The target is the FAD assembly factor SdhE.

Target sequence: MDYFNKTSLTKKLLYQSKNRGCKEIGLILGKFAEKFLANMDAANLADFALILNQNDIDIYDWITSKTAPPSHLNSKVMLQILSFDINNIEA

Starting nanobody, numbered sequentially along the chain: EVQLLESGGGEVQPGGSLRLSCAASGFTISSYIMSWYRQAPGKQREWVSHIYRRGKTSYAESVKGRFTISRDNAKNTLYLQMSSLRAEDTAVYYCARIRLTETGLDYVWGQGTLVTVKP

Structure prediction before any mutation:
């Protein structure tokens, strides 16, 4: 993925992260994306896009630990998202 | 100092059971995602199970129904109950603490405990 294609994709994913039907999910995913999206490699971007395609109810339930994410979505990016909720970027 | 110390590994026959322990110090295990990983000889380290802050659990497909992750918050100890063990479960098992830093996921690892399933 070249620089222009990556920049366009990251703008798209950032928009998707912030513009959710559930405002709380948009805030959490938007803040996560603002911090980490630019540094994701292609594999992590693909995994993030897959998570963003899930419905808001499922994402909310994972982030709040009401349910565990399914094993096929248990990627490095998923762990980052779930850890973002509990650890809030430690130095 | 943050430390993880695994124990409980050993030799077992196929179909047997073992319980692994991971004593944590320097942090509270219920504040983090805690995990088990394993590494068979000549292979990459692979994920086995997570326990999330509120106690929900997830498992790799290869161990679902046979392994149970749990914790005792009063003893600050993570467990992996393994049953119906198979030869492919032979590996060094590692306990891990997962946190997110500014540069990404940060793992603290134990030294590992060897599980050998013999024919």
């Amino acid at each position: 993925m070249d620089y222009f294609n990556k920049t366009s994709l990251t703008k798209k994913l950032l928009y998707q992260s912030k513009n959710r039907g559930c405002k709380e999910i948009g805030l959490i995913l938007g803040k996560f994306a603002e911090k980490f999206l630019a540094n994701m490699d292609a594999a992590n971007l693909a995994d993030f896009a897959l998570i963003l395609n899930q419905n808001d109810i499922d994402i909310y339930d994972w982030i709040t630990s009401k349910t565990a994410p399914p094993s096929h979505l248990n990627s490095k990016v998923m762990l980052q998202i779930l850890s973002f909720d509990i650890n809030n970027i430690e130095a | 100092e943050v430390q993880l110390l695994e124990s409980g590994g050993g030799e077992v026959q196929p179909g047997g059971s073992l319980r692994l322990s991971c004593a944590a110090s320097g942090f509270t295990i219920s504040s983090y995602i805690m995990s088990w990983y394993r590494q068979a000889p000549g292979k990459q380290r692979e994920w086995v199970s997570h326990i999330y802050r509120r106690g929900k659990t997830s498992y790799a497909e290869s161990v679902k129904g046979r392994f149970t992750i749990s914790r005792d918050n009063a003893k600050n100890t993570l467990y992996l109950q393994m049953s119906s063990l198979r030869a492919e479960d032979t590996a060094v098992y590692y306990c891990a603490r997962i946190r997110l830093t500014e540069t990404g996921l940060d793992y603290v690892w134990g030294q590992g405990t060897l599980v050998t399933v013999k024919p």

All structures and outcomes described here were predicted by computation, and none was measured.

## Candidate 1: R53F + S58Y

My read on R53F + S58Y was a large predicted loss in affinity against the start, which remained the working design. Both residues sat in the binder's CDR2 loop, where Arg53 grazed target Leu82 and Ser58 lay at the edge of target Ala68, Pro69 and Asn74. With the two aromatic rings in place, the binder could not be positioned reliably. They may have crowded the rim of the interface, though neither can be blamed alone.

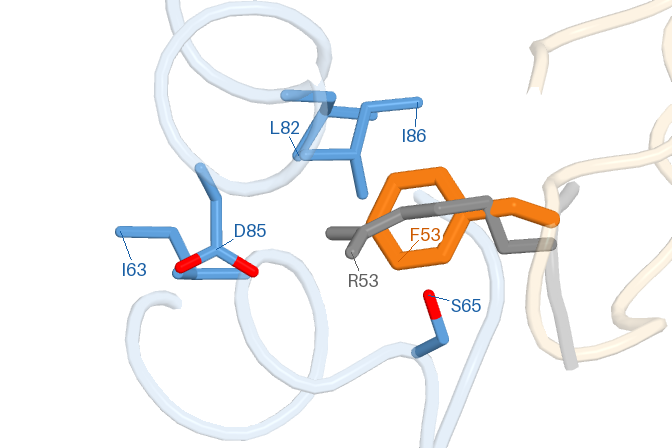
R53F laid onto the earlier pose near target Ser65, Leu82 and Asp85, with the old side chain gray, the new one orange and target residues blue. Here and below, any dashes link polar atoms that lie close in one sampled model; some don't hold up in repeat predictions, and the text doesn't count them.

## Candidate 2: Y52V + E102D

What Y52V + E102D did, basically, was cut predicted binding sharply. In CDR2, binder Tyr52 had rested against target Ala68, Pro69 and Leu82, while Glu102 in CDR3 only skimmed the target. No dependable pose emerged. I suspect valine was too short to span the patch the ring had covered, although the second mutation clouds that reading.

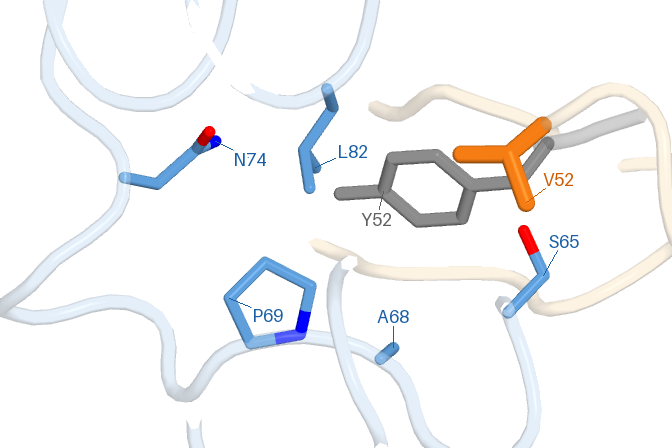
Y52V laid onto the earlier pose beside target Ala68, Pro69 and Leu82.

## Candidate 3: L100I + E102F

Within CDR3, the L100I + E102F change greatly decreased modelled affinity. Binder Leu100 had nestled among target Phe36, Gln80, Ser83, Phe84 and Ile89, with binder Glu102 just brushing Phe36, Ile89 and Glu90. The variant's placement was uncertain. Isoleucine branches closer to the backbone than leucine and may have fitted poorly, or the new phenylalanine may have been too bulky.

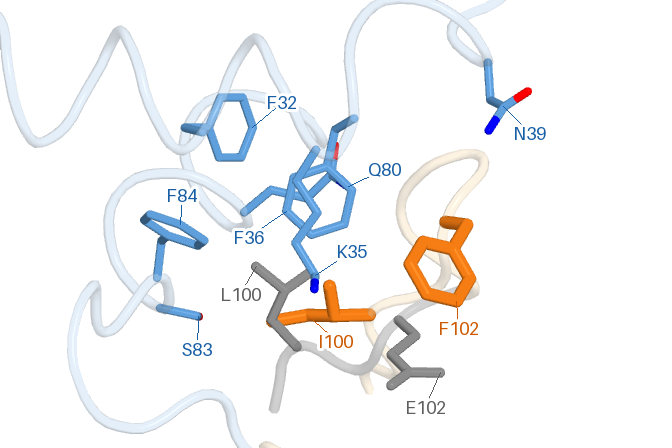
L100I + E102F with target Lys35, Phe36, Gln80, Ser83 and Phe84.

## Candidate 4: R53P + T101L

With R53P + T101L, predicted target engagement fell far below that of the working design. Binder Arg53 had made only glancing contact with target Leu82, as had Thr101 in CDR3 with target Phe36 and Ile89. Such light contacts hardly explain why no convincing complex was found. Proline restricts the backbone, so a distorted CDR2 is one possibility.

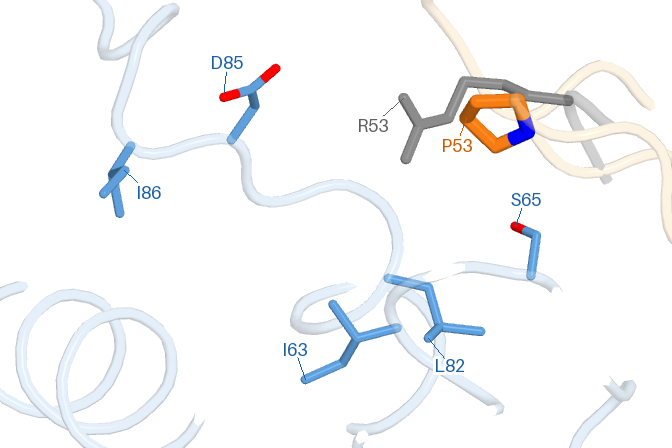
R53P near target Ile63, Ser65 and Leu82.

## Candidate 5: R99N + L100Y

I read R99N + L100Y as a large loss in expected affinity. Binder Arg99 had no consistent partner on the target at this stage, whereas its neighbour Leu100 filled the site around target Phe36 and Phe84. There was no trustworthy pose to inspect, but tyrosine's larger ring and polar tip plausibly suited that site badly. The asparagine may also have contributed.

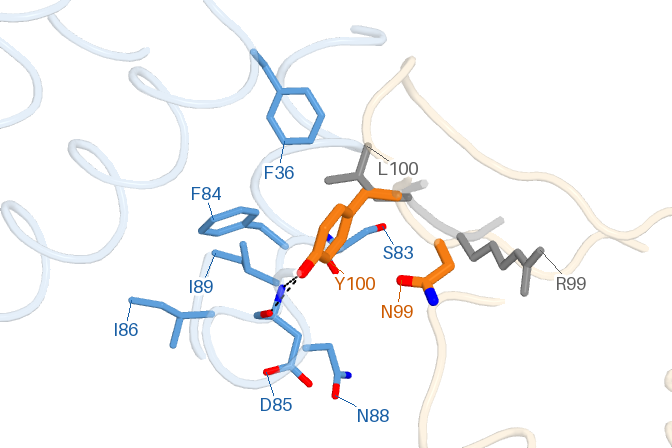
R99N + L100Y with target Phe36, Ser83, Phe84 and Ile89.

## Candidate 6: I33Q + R99P

In essence, I33Q + R99P reduced computed binding severely. Ile33 in the binder's CDR1 had made a hydrophobic contact with target Leu82, and the variant had no well-defined binding position. A polar glutamine would be a poor partner for that leucine, and proline at 99 could have bent CDR3 just ahead of Leu100. The start remained the working design.

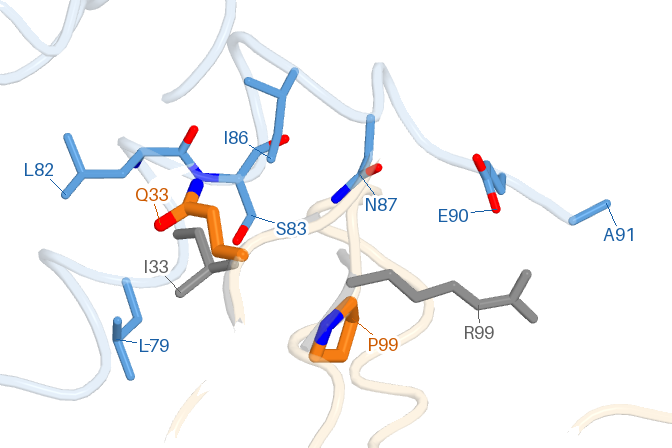
I33Q + R99P laid onto the earlier pose near target Leu79, Leu82 and Glu90.

## Candidate 7: R54G + T101R

The R54G + T101R change greatly increased the binder's predicted affinity, and both mutations were carried forward. In CDR2, Arg54 had hydrogen-bonded to the backbone of target Thr64 and leaned on Ser65; glycine kept only a faint touch on Ser65. In CDR3, where Thr101 had scarcely met the target, Arg101 reached the backbone of its C-terminal Ala91 with a hydrogen bond. Binder Arg53 also settled against target Ser83.

A long, positive side chain seems well matched to the target's acidic tail, and glycine may have let CDR2 relax. Since they arrived together, I cannot divide the credit.

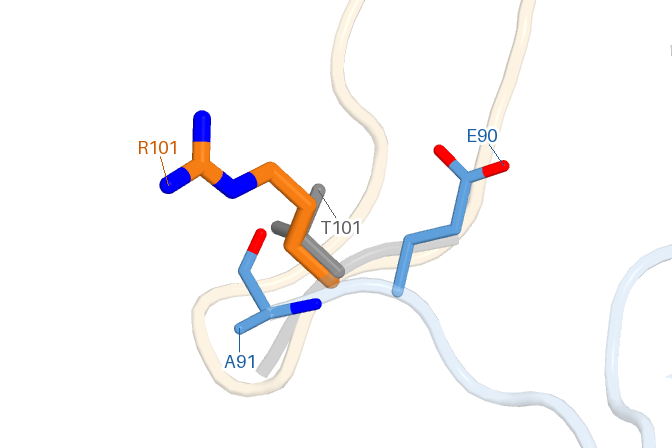
T101R beside target Glu90 and Ala91.

## Candidate 8: G54L + G104H

The effect of G54L + G104H was reduced engagement in the prediction, so neither mutation was kept. Binder Leu54 made fuller contact with target Ser65 than glycine had. In CDR3, His104 grazed only target Gln80, where glycine had also brushed Phe36. Binder Thr103 gained packing against target Lys35 and Phe36 and a hydrogen bond to Asn39.

However, binder Ile33 lost target Leu82, binder Arg53 lost target Ser83, and a salt bridge that the working design had between binder Arg99 and target Glu90 broke. The binder appears to have shifted, trading away more than it gained.

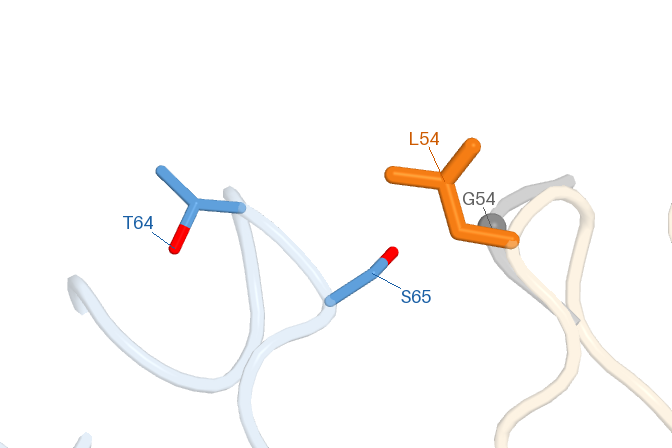
G54L beside target Thr64 and Ser65.

## Candidate 9: Y32W

My read on Y32W was a loss in predicted affinity, and it was set aside. Tyr32 in CDR1 had lightly touched target Glu90, while tryptophan made no lasting contact. Farther away, binder Trp47 and Ser58 lost their packing and hydrogen bond, respectively, with target Asn74, and binder Arg53 left target Ser83. The bigger ring may have nudged the binder's seating.

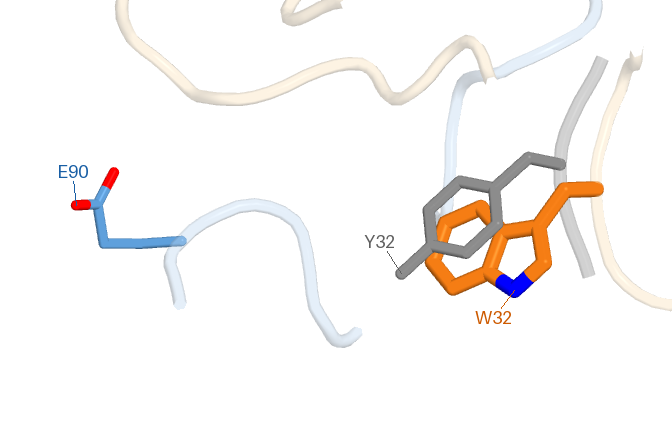
Y32W near target Glu90.

## Candidate 10: L105G

What L105G did was weaken modelled binding drastically. Leu105 in CDR3 had lain across Lys76, Leu79 and Gln80 on a target helix, and without it no reliable pose was found. Glycine removes that nonpolar cover and loosens the backbone, and both effects probably mattered.

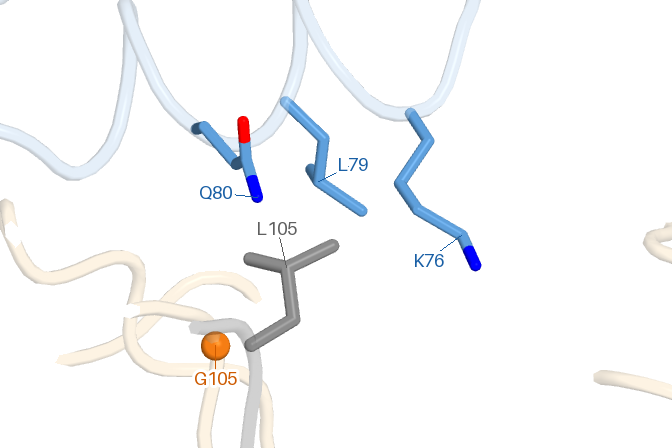
L105G laid onto the earlier pose against target Lys76, Leu79 and Gln80.

## Candidate 11: L100G

Within the binder, L100G greatly decreased expected affinity. Leucine had fitted against target Phe36, Gln80, Ser83 and Phe84, whereas glycine hardly reached Ser83. Binder Arg101 lost its hydrogen bond to target Ala91, and binder Glu102 lost a salt bridge to target Lys35. Binder Tyr52 picked up packing with target Ala68 and a hydrogen bond to Asn74, which did not compensate. This single mutation suggests that Leu100 both filled its site and steadied the neighbouring loop residues.

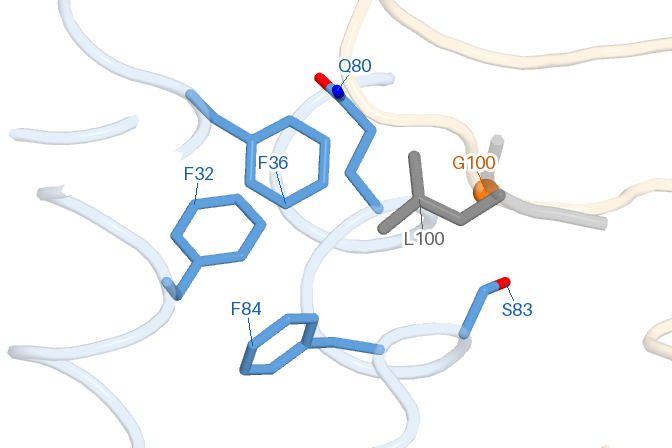
L100G among target Phe32, Phe36, Gln80, Ser83 and Phe84.

## Candidate 12: Y52L + R101G

With Y52L + R101G, computed engagement was far poorer than in the working design. Binder Tyr52 had covered target Pro69 and Leu82, and binder Arg101 had bonded to the backbone of target Ala91. The variant could not be placed with confidence. Leucine lacks the flat aromatic face and glycine has no reach, so both loops may have lost their grip.

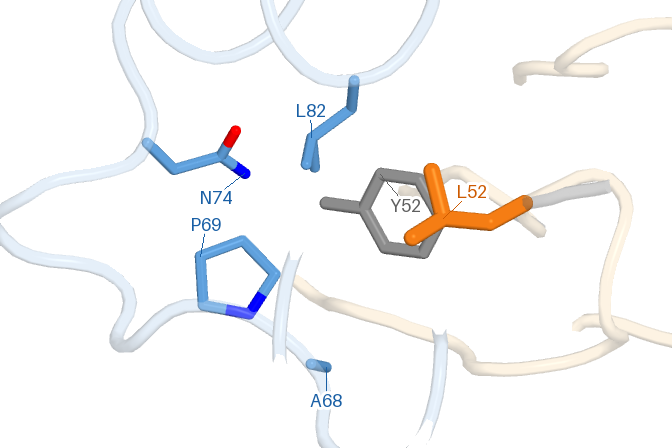
Y52L laid onto the earlier pose near target Ala68, Pro69, Asn74 and Leu82.

## Candidate 13: R99K + E102I

I read R99K + E102I as a gain in predicted affinity, and this became the working design. Binder Lys99 preserved arginine's packing and salt bridge with target Glu90. Binder Ile102 gave up glutamate's salt bridge with target Lys35, instead lying against Lys35 and Ala91 and forming a backbone-to-backbone hydrogen bond with Glu90. Binder Arg101 added its own salt bridge to Glu90, while binder Ser58 lost its hydrogen bond to target Asn74.

Removing a negative charge may have let CDR3 draw closer to the acidic tail, though neither mutation was tested alone.

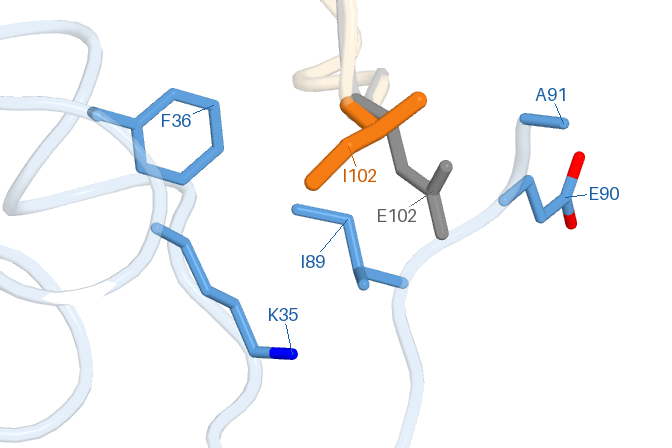
E102I with target Lys35, Phe36, Glu90 and Ala91.

## Candidate 14: G104S

Basically, G104S reduced predicted binding by a wide margin and was dropped. Binder Gly104 had only skimmed target Phe36 and Gln80, so the contacts do not explain why serine left no credible pose. Size alone seems unlikely, since the earlier histidine variant retained a pose, albeit in a different background. The loop may favor a backbone shape that glycine adopts most easily.

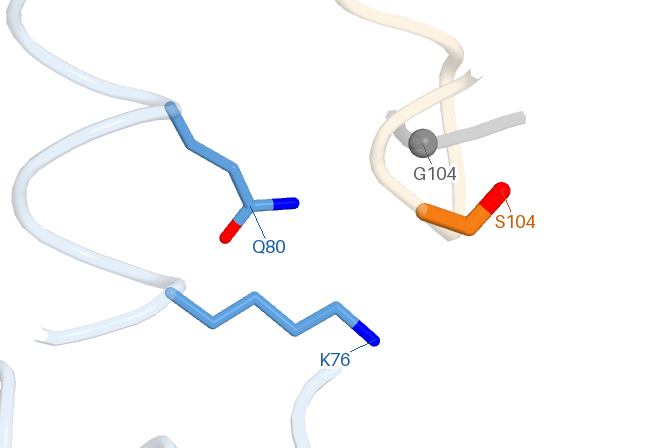
G104S near target Lys76 and Gln80.

## Candidate 15: K56P

Within CDR2, the K56P change increased modelled affinity and was carried forward. Proline lay along the same target loop as lysine had, contacting Ser65, Lys66, Thr67 and Ala68, while binder Arg53 lost its packing with target Ser83. The contacts therefore do not account for the gain. Proline may have stiffened CDR2 in a suitable shape, or removing a positive charge beside target Lys66 may have eased repulsion.

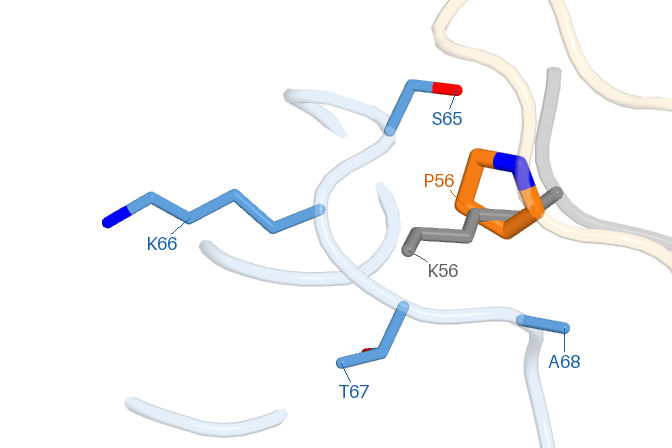
K56P against target Ser65, Lys66, Thr67 and Ala68.

## Candidate 16: R53V + L105I

The effect of R53V + L105I was a steep drop in predicted engagement, leaving the working design unchanged. By now binder Arg53 used its backbone to hydrogen-bond with target Ser65 and also bonded to the backbone of target Leu82, while binder Leu105 rested on target Leu79 and Gln80. The variant's pose was unresolved. Valine cannot supply arginine's side-chain hydrogen bonds, and isoleucine may have met the helix awkwardly; either could be responsible.

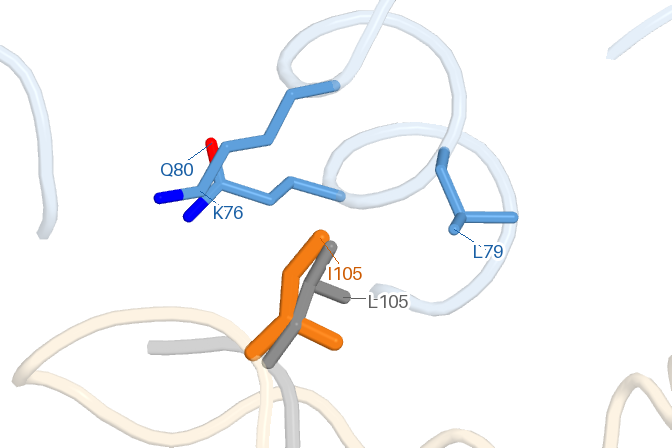
L105I beside target Lys76, Leu79 and Gln80.

## What the predictions favor against SdhE

The best design overall was candidate 15, carrying R54G + K56P + R99K + T101R + E102I. It ranked far above the start in predicted binding, with a confidently modelled interface.

Final sequence: EVQLLESGGGEVQPGGSLRLSCAASGFTISSYIMSWYRQAPGKQREWVSHIYRGGPTSYAESVKGRFTISRDNAKNTLYLQMSSLRAEDTAVYYCARIKLRITGLDYVWGQGTLVTVKP

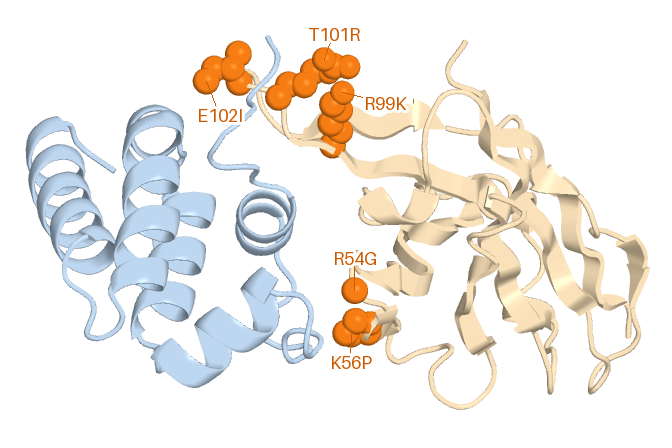
The whole final complex, with the target pale blue, the binder pale orange and side chains that differ from the start as orange spheres.

The predictions favor a closely fitted hydrophobic centre. Binder Leu100 belongs against target Phe36, Gln80, Ser83 and Phe84, and binder Leu105 against target Leu79 and Gln80; single mutations support both. An aromatic Tyr52 on the binder spans target Ala68, Pro69 and Leu82, although it was only changed in pairs. Binder Ile33, His50 and Ile98 complete the cover over target Leu79.

Around that centre, the target's acidic tail at Glu90 and Ala91 appears to prefer positive side chains at binder positions 99 and 101, with a nonpolar isoleucine at 102. The target loop from Ser65 to Ala68 was best matched by a compact CDR2 with Gly54 and Pro56, next to a hydrogen-bonding Arg53.

The predictions argue against stripping the side chain from either central leucine, replacing binder Gly104 or enlarging binder Tyr32. Paired mutations also caution against changing binder Tyr52 or Arg53, or assuming that isoleucine can stand in for leucine. Even positions that made little contact with this target were not reliably safe to change.